Shaping a nanobody against a RidA family protein

The target is a RidA family protein from Actinoplanes: MIEKFNPATVHEPPGYSHVTISSAGRLAHLAGQCPLDLDGKVVGEPGDFDAQTDQVIANCLAVLAAAGAEPGDVVRSVIYVVSSETAVLASVWDRLNASPLAPAFGTASTLLGVAALGFGGQLVEIDLTAALA

The starting binder is a nanobody (VHH): QVQLQESGGGLVQAGGSLRLSCKASGILLSKNYVTWYRQAPGKERELVALITPTGITVTVDSVKGRFTISRDNVQNTVYLEMNNLKPEDTAVYYCNAVPTSTGDDYWGQGTQVTVSS

Predicted complex (target, then binder):
Amino acid sequence: MIEKFNPATVHEPPGYSHVTISSAGRLAHLAGQCPLDLDGKVVGEPGDFDAQTDQVIANCLAVLAAAGAEPGDVVRSVIYVVSSETAVLASVWDRLNASPLAPAFGTASTLLGVAALGFGGQLVEIDLTAALA
Amino acid sequence: QVQLQESGGGLVQAGGSLRLSCKASGILLSKNYVTWYRQAPGKERELVALITPTGITVTVDSVKGRFTISRDNVQNTVYLEMNNLKPEDTAVYYCNAVPTSTGDDYWGQGTQVTVSS
Repeated sequence: MIEKFNPATVHEPPGYSHVTISSAGRLAHLAGQCPLDLDGKVVGEPGDFDAQTDQVIANCLAVLAAAGAEPGDVVRSVIYVVSSETAVLASVWDRLNASPLAPAFGTASTLLGVAALGFGGQLVEIDLTAALA
Repeated sequence: QVQLQESGGGLVQAGGSLRLSCKASGILLSKNYVTWYRQAPGKERELVALITPTGITVTVDSVKGRFTISRDNVQNTVYLEMNNLKPEDTAVYYCNAVPTSTGDDYWGQGTQVTVSS
């Protein structure tokens, strides 16, 4: 059982929830999903946020499914974007929310810009926690 | 008017192959996240395969190596090639499309796949 709510004494969140409460006895903690293909290579041309976001979406969906979860089971998400420009962060956020992974971001979510991520050329990373039945 | 039409389902013996098609009108599948889902009797609908607008594909572990998703942008059609079919693949298969521009999702009516032993 996953409960989501926004207290009336806190601002209205744009698409996420301030609080997610889970009564699950089991949690799946995903490692940060990187935009790597099966050969371990960062996808797309340098600077290609769309290709990298799509690969992270695909990897998140695959790992969730392998854990016996779907995007609606996510209780916490953190989105890392290599940029200091809020317009770039918003563009990644919007693409995520227009994807099959979108239910994962109606939860307690954090979106932040970072100076670098762990793989050369990496622009996007997402970690998720899901509640299992 | 947006329409997704699945076809290619049917009855097949275990070990057999089928190709499902999802043909769209009113939207361009090249601008959508296109997903095949399946739902077996008494079970929840589950994701099977995805193709993204940038052409990235994924299949879930239970069908990896057996199912392949692809897109034909000229025919505005997404395919699911299903090989080495097993009785547990028996389900109604649904096509879903989510445009990157709006986030609205669209569903086909489904096509039945039945794999006999």

Numbering runs sequentially along each chain, with no antibody scheme. The site on the target is mostly helical, combining charged Asp50, Asp54 and Arg95 with nonpolar Ile57, Leu61 and several alanines, while a loop adds Ser99 and Pro100. The binder offers Tyr33 from CDR1, the first of its binding loops, Leu50, Thr52, Thr54, Ile56 and Val58 from CDR2, and Val98 from CDR3.

Nothing here is measured in a lab: structures and outcomes alike are computed. Each candidate is compared with the template, the best design so far, from which it is made.

We begin with aspartate in place of the binder's Tyr33, which pushes predicted binding sharply downward. The tyrosine hydrogen-bonds to target Asp54 and Arg95 and rests against Asp54, Ile57, Ala98, Ser99 and Pro100. The candidate cannot be placed reliably, so its contacts are unknown, but aspartate removes the ring and may repel target Asp54.

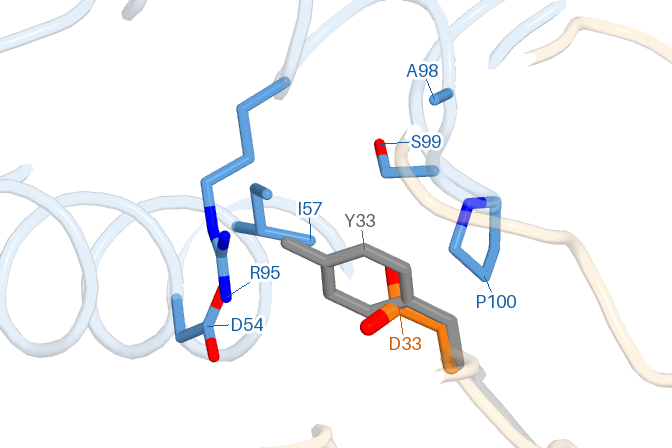
Aspartate (orange) in place of Tyr33 (gray), overlaid on the template's pose, with target Asp54, Ile57, Arg95 and Pro100 in blue. These views use one predicted model apiece and draw its polar contacts as dashes; the text goes by what most predictions agree on, which may be fewer bonds.

Alanine in place of Tyr33, within the binding region, strongly disfavors modelled binding. No dependable pose emerges here either. Alanine brings no charge, which suggests that losing the large side chain is damaging enough by itself.

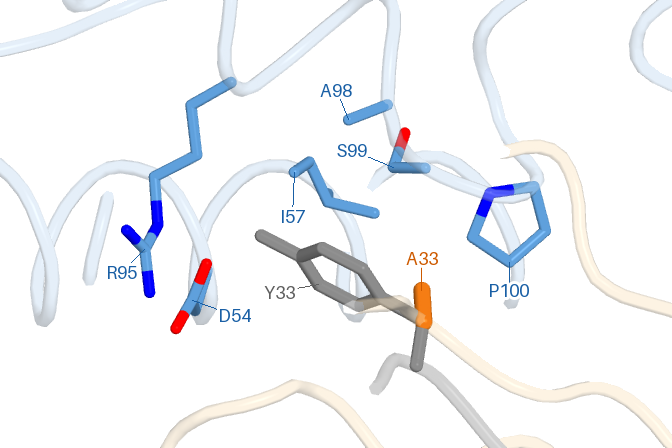
Alanine in place of Tyr33, near target Asp54, Ile57 and Arg95.

With aspartate in place of Tyr33, phenylalanine in place of Thr52 and isoleucine in place of Val58, predicted target engagement is greatly reduced. In the template, Thr52 hydrogen-bonds to target Asp54, which a phenylalanine side chain cannot do, and Val58 touches target Ala58. The new contacts are uncertain, and since the aspartate is harmful alone, we cannot judge its companions.

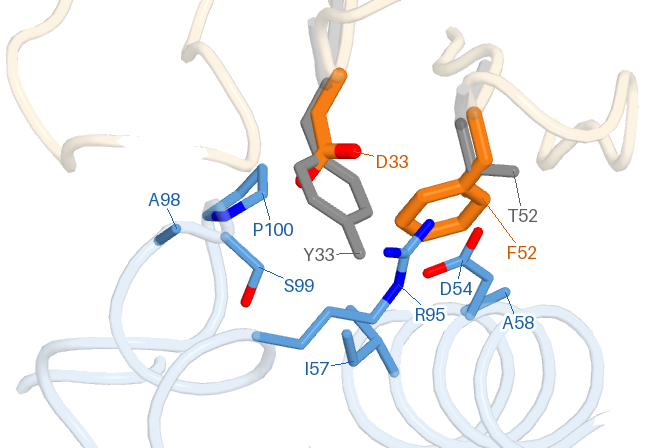
Aspartate in place of Tyr33 and phenylalanine in place of Thr52, with target Asp54, Ala58 and Arg95.

Combining tryptophan in place of Tyr33, serine in place of Thr54 and phenylalanine in place of Val58 is likely a major setback. The candidate has no trustworthy pose. Larger side chains might crowd the target helix around Ile57 and Ala58, although the mutations cannot be separated.

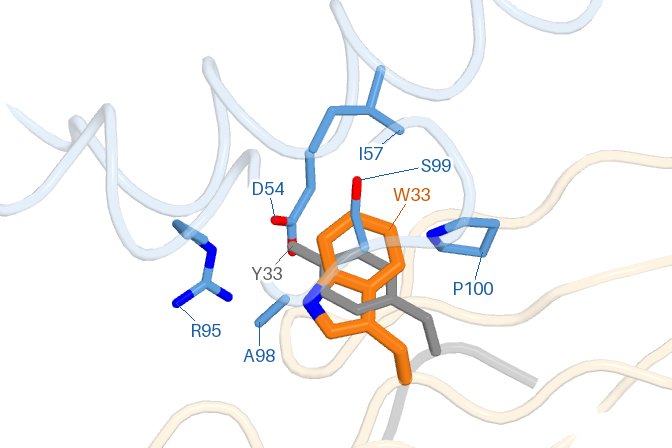
Tryptophan in place of Tyr33, beside target Asp54, Ile57 and Pro100.

As for tyrosine in place of Leu50, the binder is expected to end up binding far worse. The leucine lies against target Ala58, and no clear arrangement is found for its replacement. A rigid ring with a polar tip may be too much for this nonpolar spot.

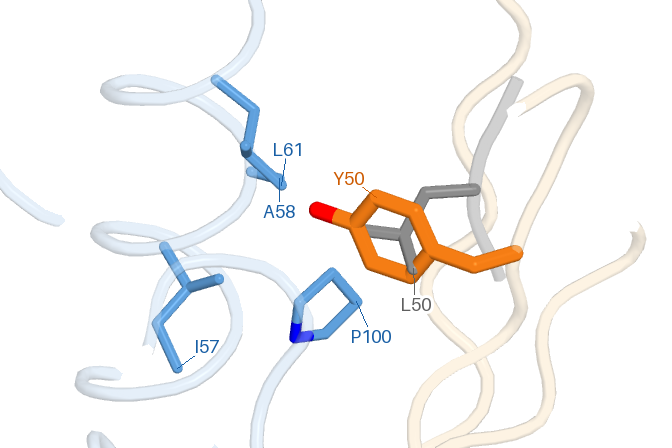
Tyrosine in place of Leu50, with target Ile57, Ala58, Leu61 and Pro100.

Together, isoleucine in place of Leu50, asparagine in place of Pro53 and lysine in place of Thr54 push predicted binding steeply downward. The template's Pro53 only grazes target Asp54 and Arg95, whereas Thr54 hydrogen-bonds to that aspartate. Losing the threonine hydroxyl is one plausible cause, but the pose is unresolved and any of the mutations could contribute.

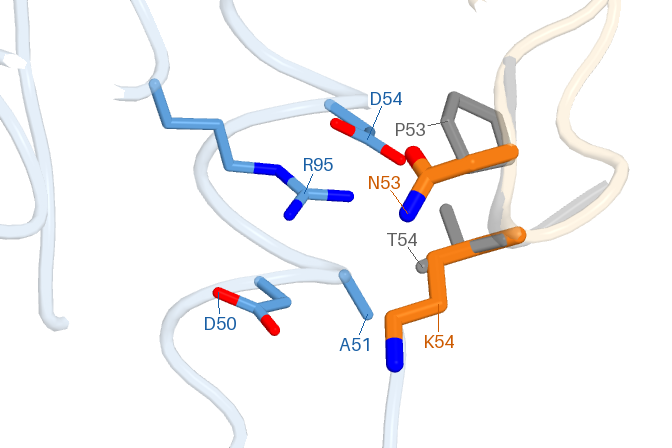
Lysine in place of Thr54 and asparagine in place of Pro53, overlaid on the template's pose near target Asp50, Asp54 and Arg95.

Arginine in place of Tyr33 heavily disfavors computed binding. One might hope for a salt bridge to target Asp54, yet no convincing complex forms. Target Arg95 is also close, and a flexible, positive side chain is probably a poor substitute for a ring against target Ile57.

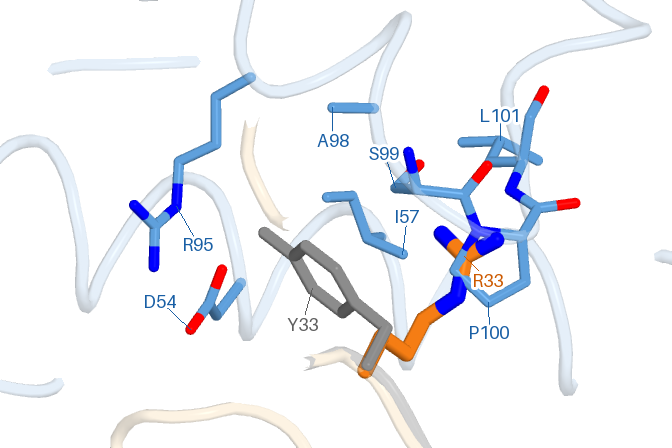
Arginine in place of Tyr33, superimposed on the template's pose with target Asp54, Ile57 and Arg95.

The predicted effect of lysine in place of Leu50 is much weaker engagement than the template's. Where the lysine would sit is unclear. Leucine makes a hydrophobic contact with target Ala58, and burying a charge there would presumably cost the lysine its favorable contact with water.

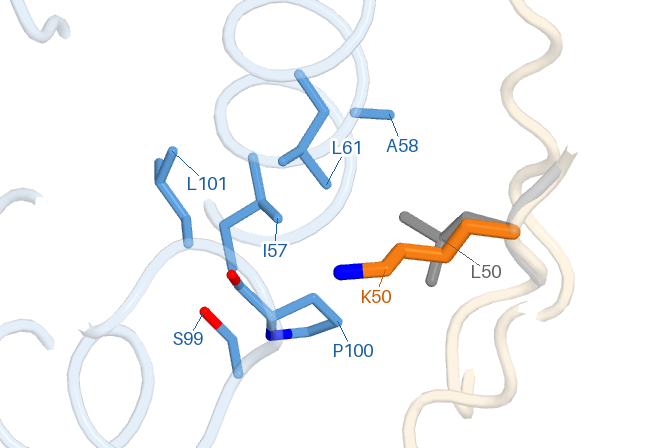
Lysine in place of Leu50, laid onto the template's pose by target Ala58, Leu61 and Pro100.

Isoleucine in place of Thr54 is likely a large step backward. The threonine nestles against target Asp50, Ala51 and Asp54, with backbone and side-chain hydrogen bonding to Asp54. Isoleucine is similarly branched but gives no reliable pose, which points to the missing hydroxyl, the added bulk or both.

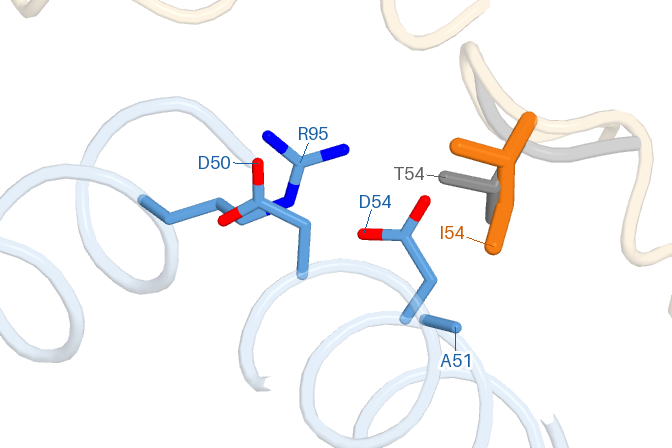
Isoleucine in place of Thr54, with target Asp50, Ala51 and Asp54.

As for phenylalanine in place of Tyr33, serine in place of Thr54 and valine in place of Ile56, the binder ends up with better predicted binding. Each mutation trims a side chain. Phe33 gives up the tyrosine's hydrogen bonds and its contact with target Pro100, but lies against target Asp54, Ile57, Arg95, Ala98 and Ser99. Ser54 keeps the hydrogen bonding to target Asp54 while leaving Asp50, and Val56 keeps target Asp54 and Gln55 while leaving Val43.

Neighbors shift too. Binder Leu47 and Leu50 move from target Leu61 and Ala58, respectively, onto Pro100. Binder Pro53 settles against target Arg95, and binder Glu44 is no longer near the like charge of target Glu70. Smaller side chains may let the whole face seat better, though no single mutation can take the credit. All three enter the template.

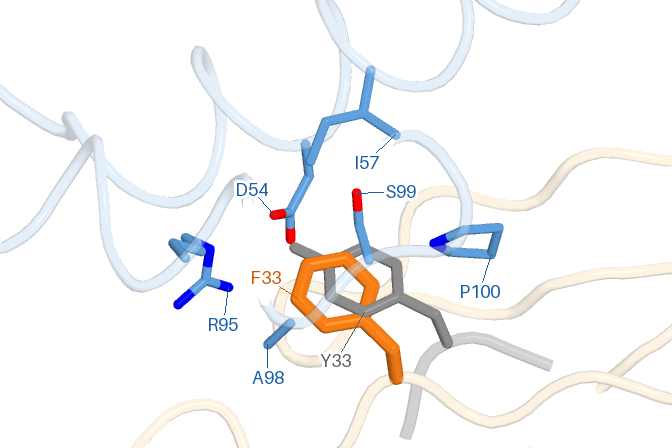
Phenylalanine in place of Tyr33, among target Asp54, Ile57, Arg95 and Ala98.

Basically, asparagine in place of Pro53 drives modelled binding far downward. The template's proline leans on target Arg95, while the candidate's position is undetermined. Proline restricts the backbone, so it may also hold binder Thr52 and Ser54 in line with target Asp54.

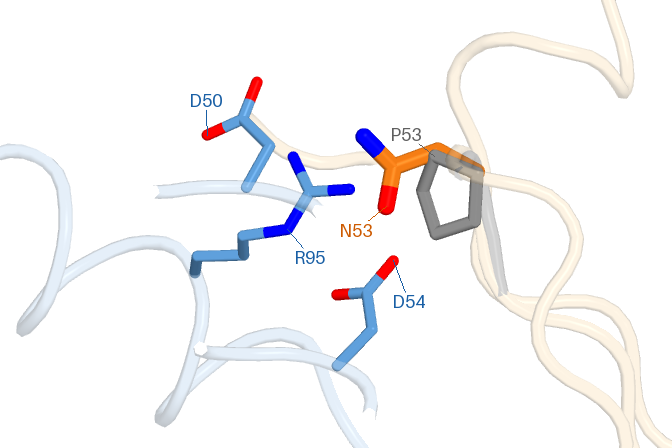
Asparagine in place of Pro53, overlaid on the template's pose with target Asp50, Asp54 and Arg95.

Serine in place of Asn32, within CDR1, favors predicted binding to the target. Neither residue touches the target consistently, although binder Thr35 now reaches target Pro100. Direct contacts do not explain the gain, and an adjustment of the loop beside Phe33 is only a possibility. Ser32 joins the template.

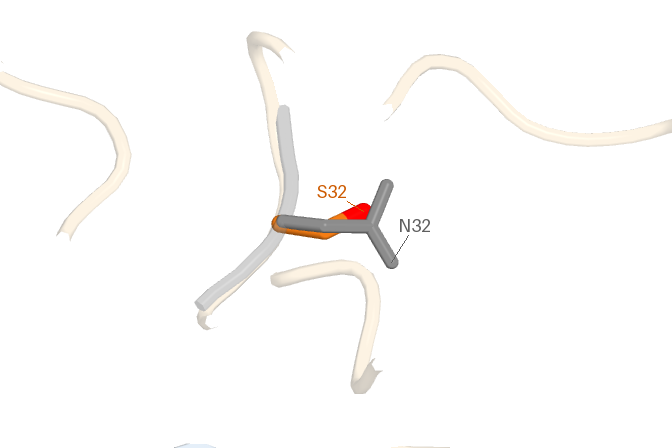
Serine in place of Asn32, with no target residue near enough to show.

With glutamine in place of Leu50, computed engagement falls far below the template's. The leucine now rests on target Pro100, and the candidate has no credible pose. A polar amide probably makes a poor partner for the hydrocarbon ring of proline.

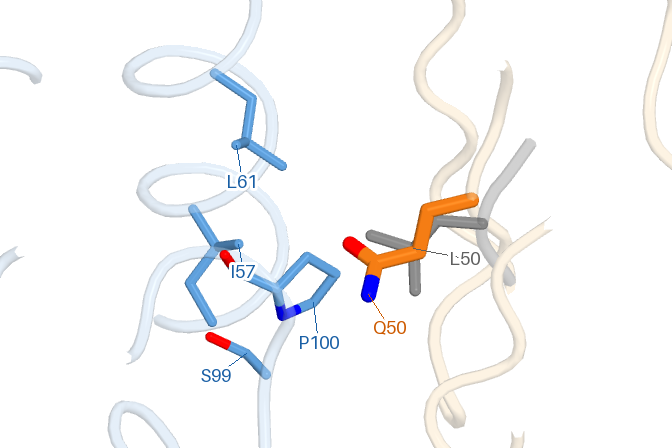
Glutamine in place of Leu50, near target Ile57, Leu61 and Pro100.

A candidate with glycine in place of Phe33, alanine in place of Ser54 and isoleucine in place of Val98 is likely a severe setback. It removes the ring, deletes a hydroxyl that bonds to target Asp54 and enlarges a side chain touching target Ala98. Any of these could matter, and no firm pose helps us choose.

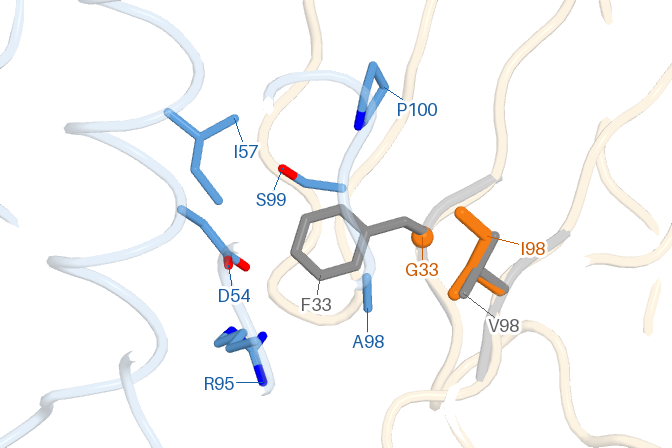
Glycine in place of Phe33 and isoleucine in place of Val98, laid onto the template's pose by target Ile57, Arg95 and Ala98.

As for isoleucine in place of Phe33, methionine in place of Leu50 and asparagine in place of Thr52, the binder is predicted to bind much worse. The template's residues here meet target Ile57, Pro100 and Asp54, respectively, and the new contacts cannot be assigned. Each replacement keeps roughly the same polarity, so shape seems to matter somewhere in this group.

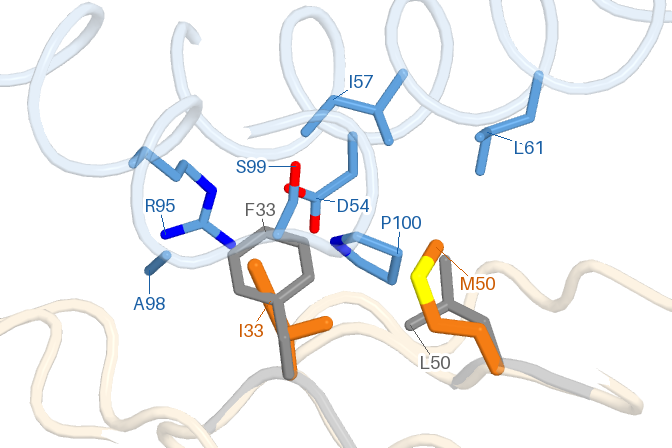
Isoleucine in place of Phe33 and methionine in place of Leu50, superimposed on the template's pose with target Ile57, Leu61 and Pro100.

Tyrosine in place of Val58 pushes predicted binding upward. Valine touches target Ala58, whereas tyrosine reaches Leu61 and Ala62, a turn farther along the helix. Target Pro100 also regains contact with binder Phe33 and loses it with Thr35. No hydrogen bond appears for the tyrosine, so the benefit plausibly comes from its ring covering nonpolar surface. Tyr58 is carried forward.

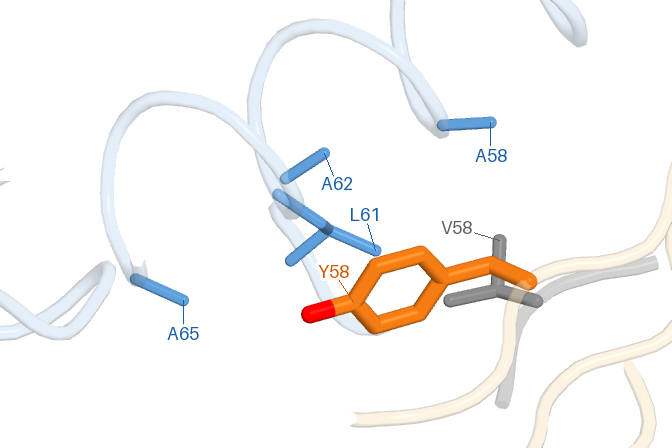
Tyrosine in place of Val58, along target Ala58, Leu61, Ala62 and Ala65.

Within the binding region, methionine in place of Phe33, glutamine in place of Leu50 and alanine in place of Ser54 strongly disfavor modelled binding. The candidate lacks the ring against target Ile57, the leucine against Pro100 and a hydroxyl for Asp54, and its placement is uncertain. Glutamine alone is harmful in the previous template, so it may suffice to explain the loss.

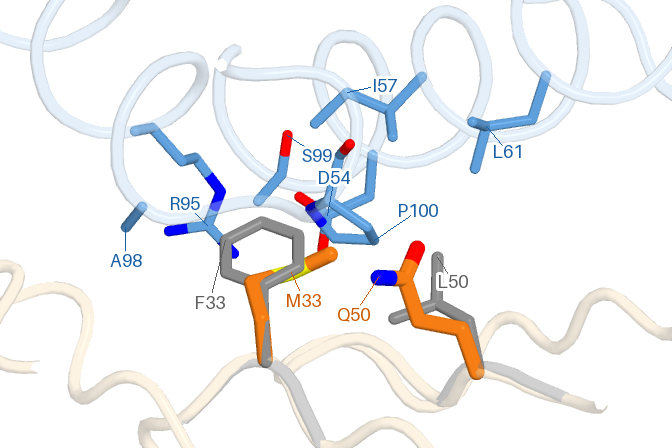
Methionine in place of Phe33 and glutamine in place of Leu50, overlaid on the template's pose near target Asp54, Ile57 and Pro100.

The effect of leucine in place of Phe33 is a large reduction in predicted engagement. Phenylalanine spans the target from Asp54 and Ile57 to Arg95, Ala98, Ser99 and Pro100, while leucine yields no dependable pose. Hydrophobicity alone appears insufficient without the breadth of a flat ring.

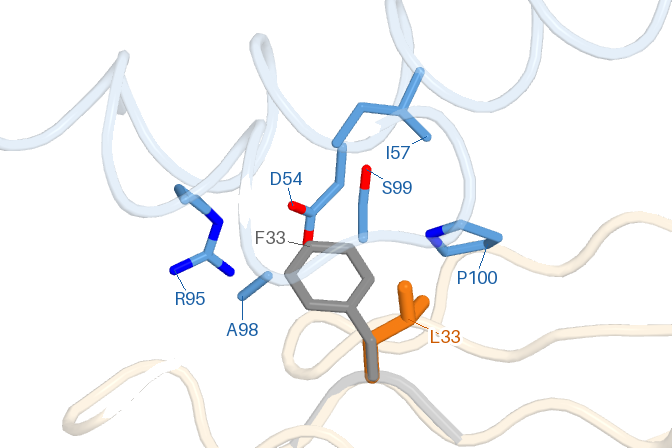
Leucine in place of Phe33, laid onto the template's pose with target Asp54, Ile57, Arg95 and Pro100.

The best design overall carries Ser32, Phe33, Ser54, Val56 and Tyr58. It has a confidently modelled interface and is predicted to bind far better than the starting nanobody.

Its sequence is: QVQLQESGGGLVQAGGSLRLSCKASGILLSKSFVTWYRQAPGKERELVALITPSGVTYTVDSVKGRFTISRDNVQNTVYLEMNNLKPEDTAVYYCNAVPTSTGDDYWGQGTQVTVSS

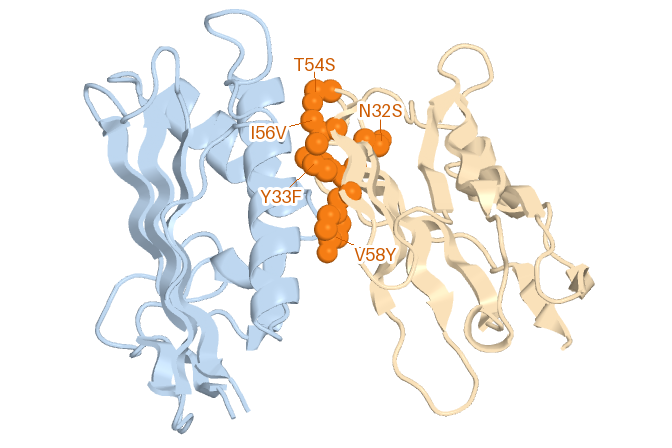
The whole final complex, with the target pale blue, the binder pale orange and the side chains that differ from the start as orange spheres.

What does this target want from a binder? The predictions favor an aromatic ring at binder position 33, bridging the target's Ile57 helix and its stretch from Arg95 to Pro100. Phenylalanine serves in the best design, though its advantage over tyrosine is never isolated. They also favor small hydroxyl side chains at binder positions 52 and 54 to hydrogen-bond with target Asp54, with Pro53 between them against target Arg95 and a compact Val56 against target Asp54 and Gln55.

Around this center, the preference is mostly for nonpolar contact: binder Leu47 and Leu50 on target Pro100, and binder Tyr58 on target Leu61 and Ala62. From CDR3, Val98 and Thr100 meet target Ala98 and Arg95, respectively. Serine is favored over asparagine at binder position 32, apparently indirectly.

On the binder, the predictions argue against small, charged or aliphatic replacements for the ring at 33, against tyrosine, lysine or glutamine at 50, against asparagine at 53, and against a bulkier side chain without a hydroxyl at 54.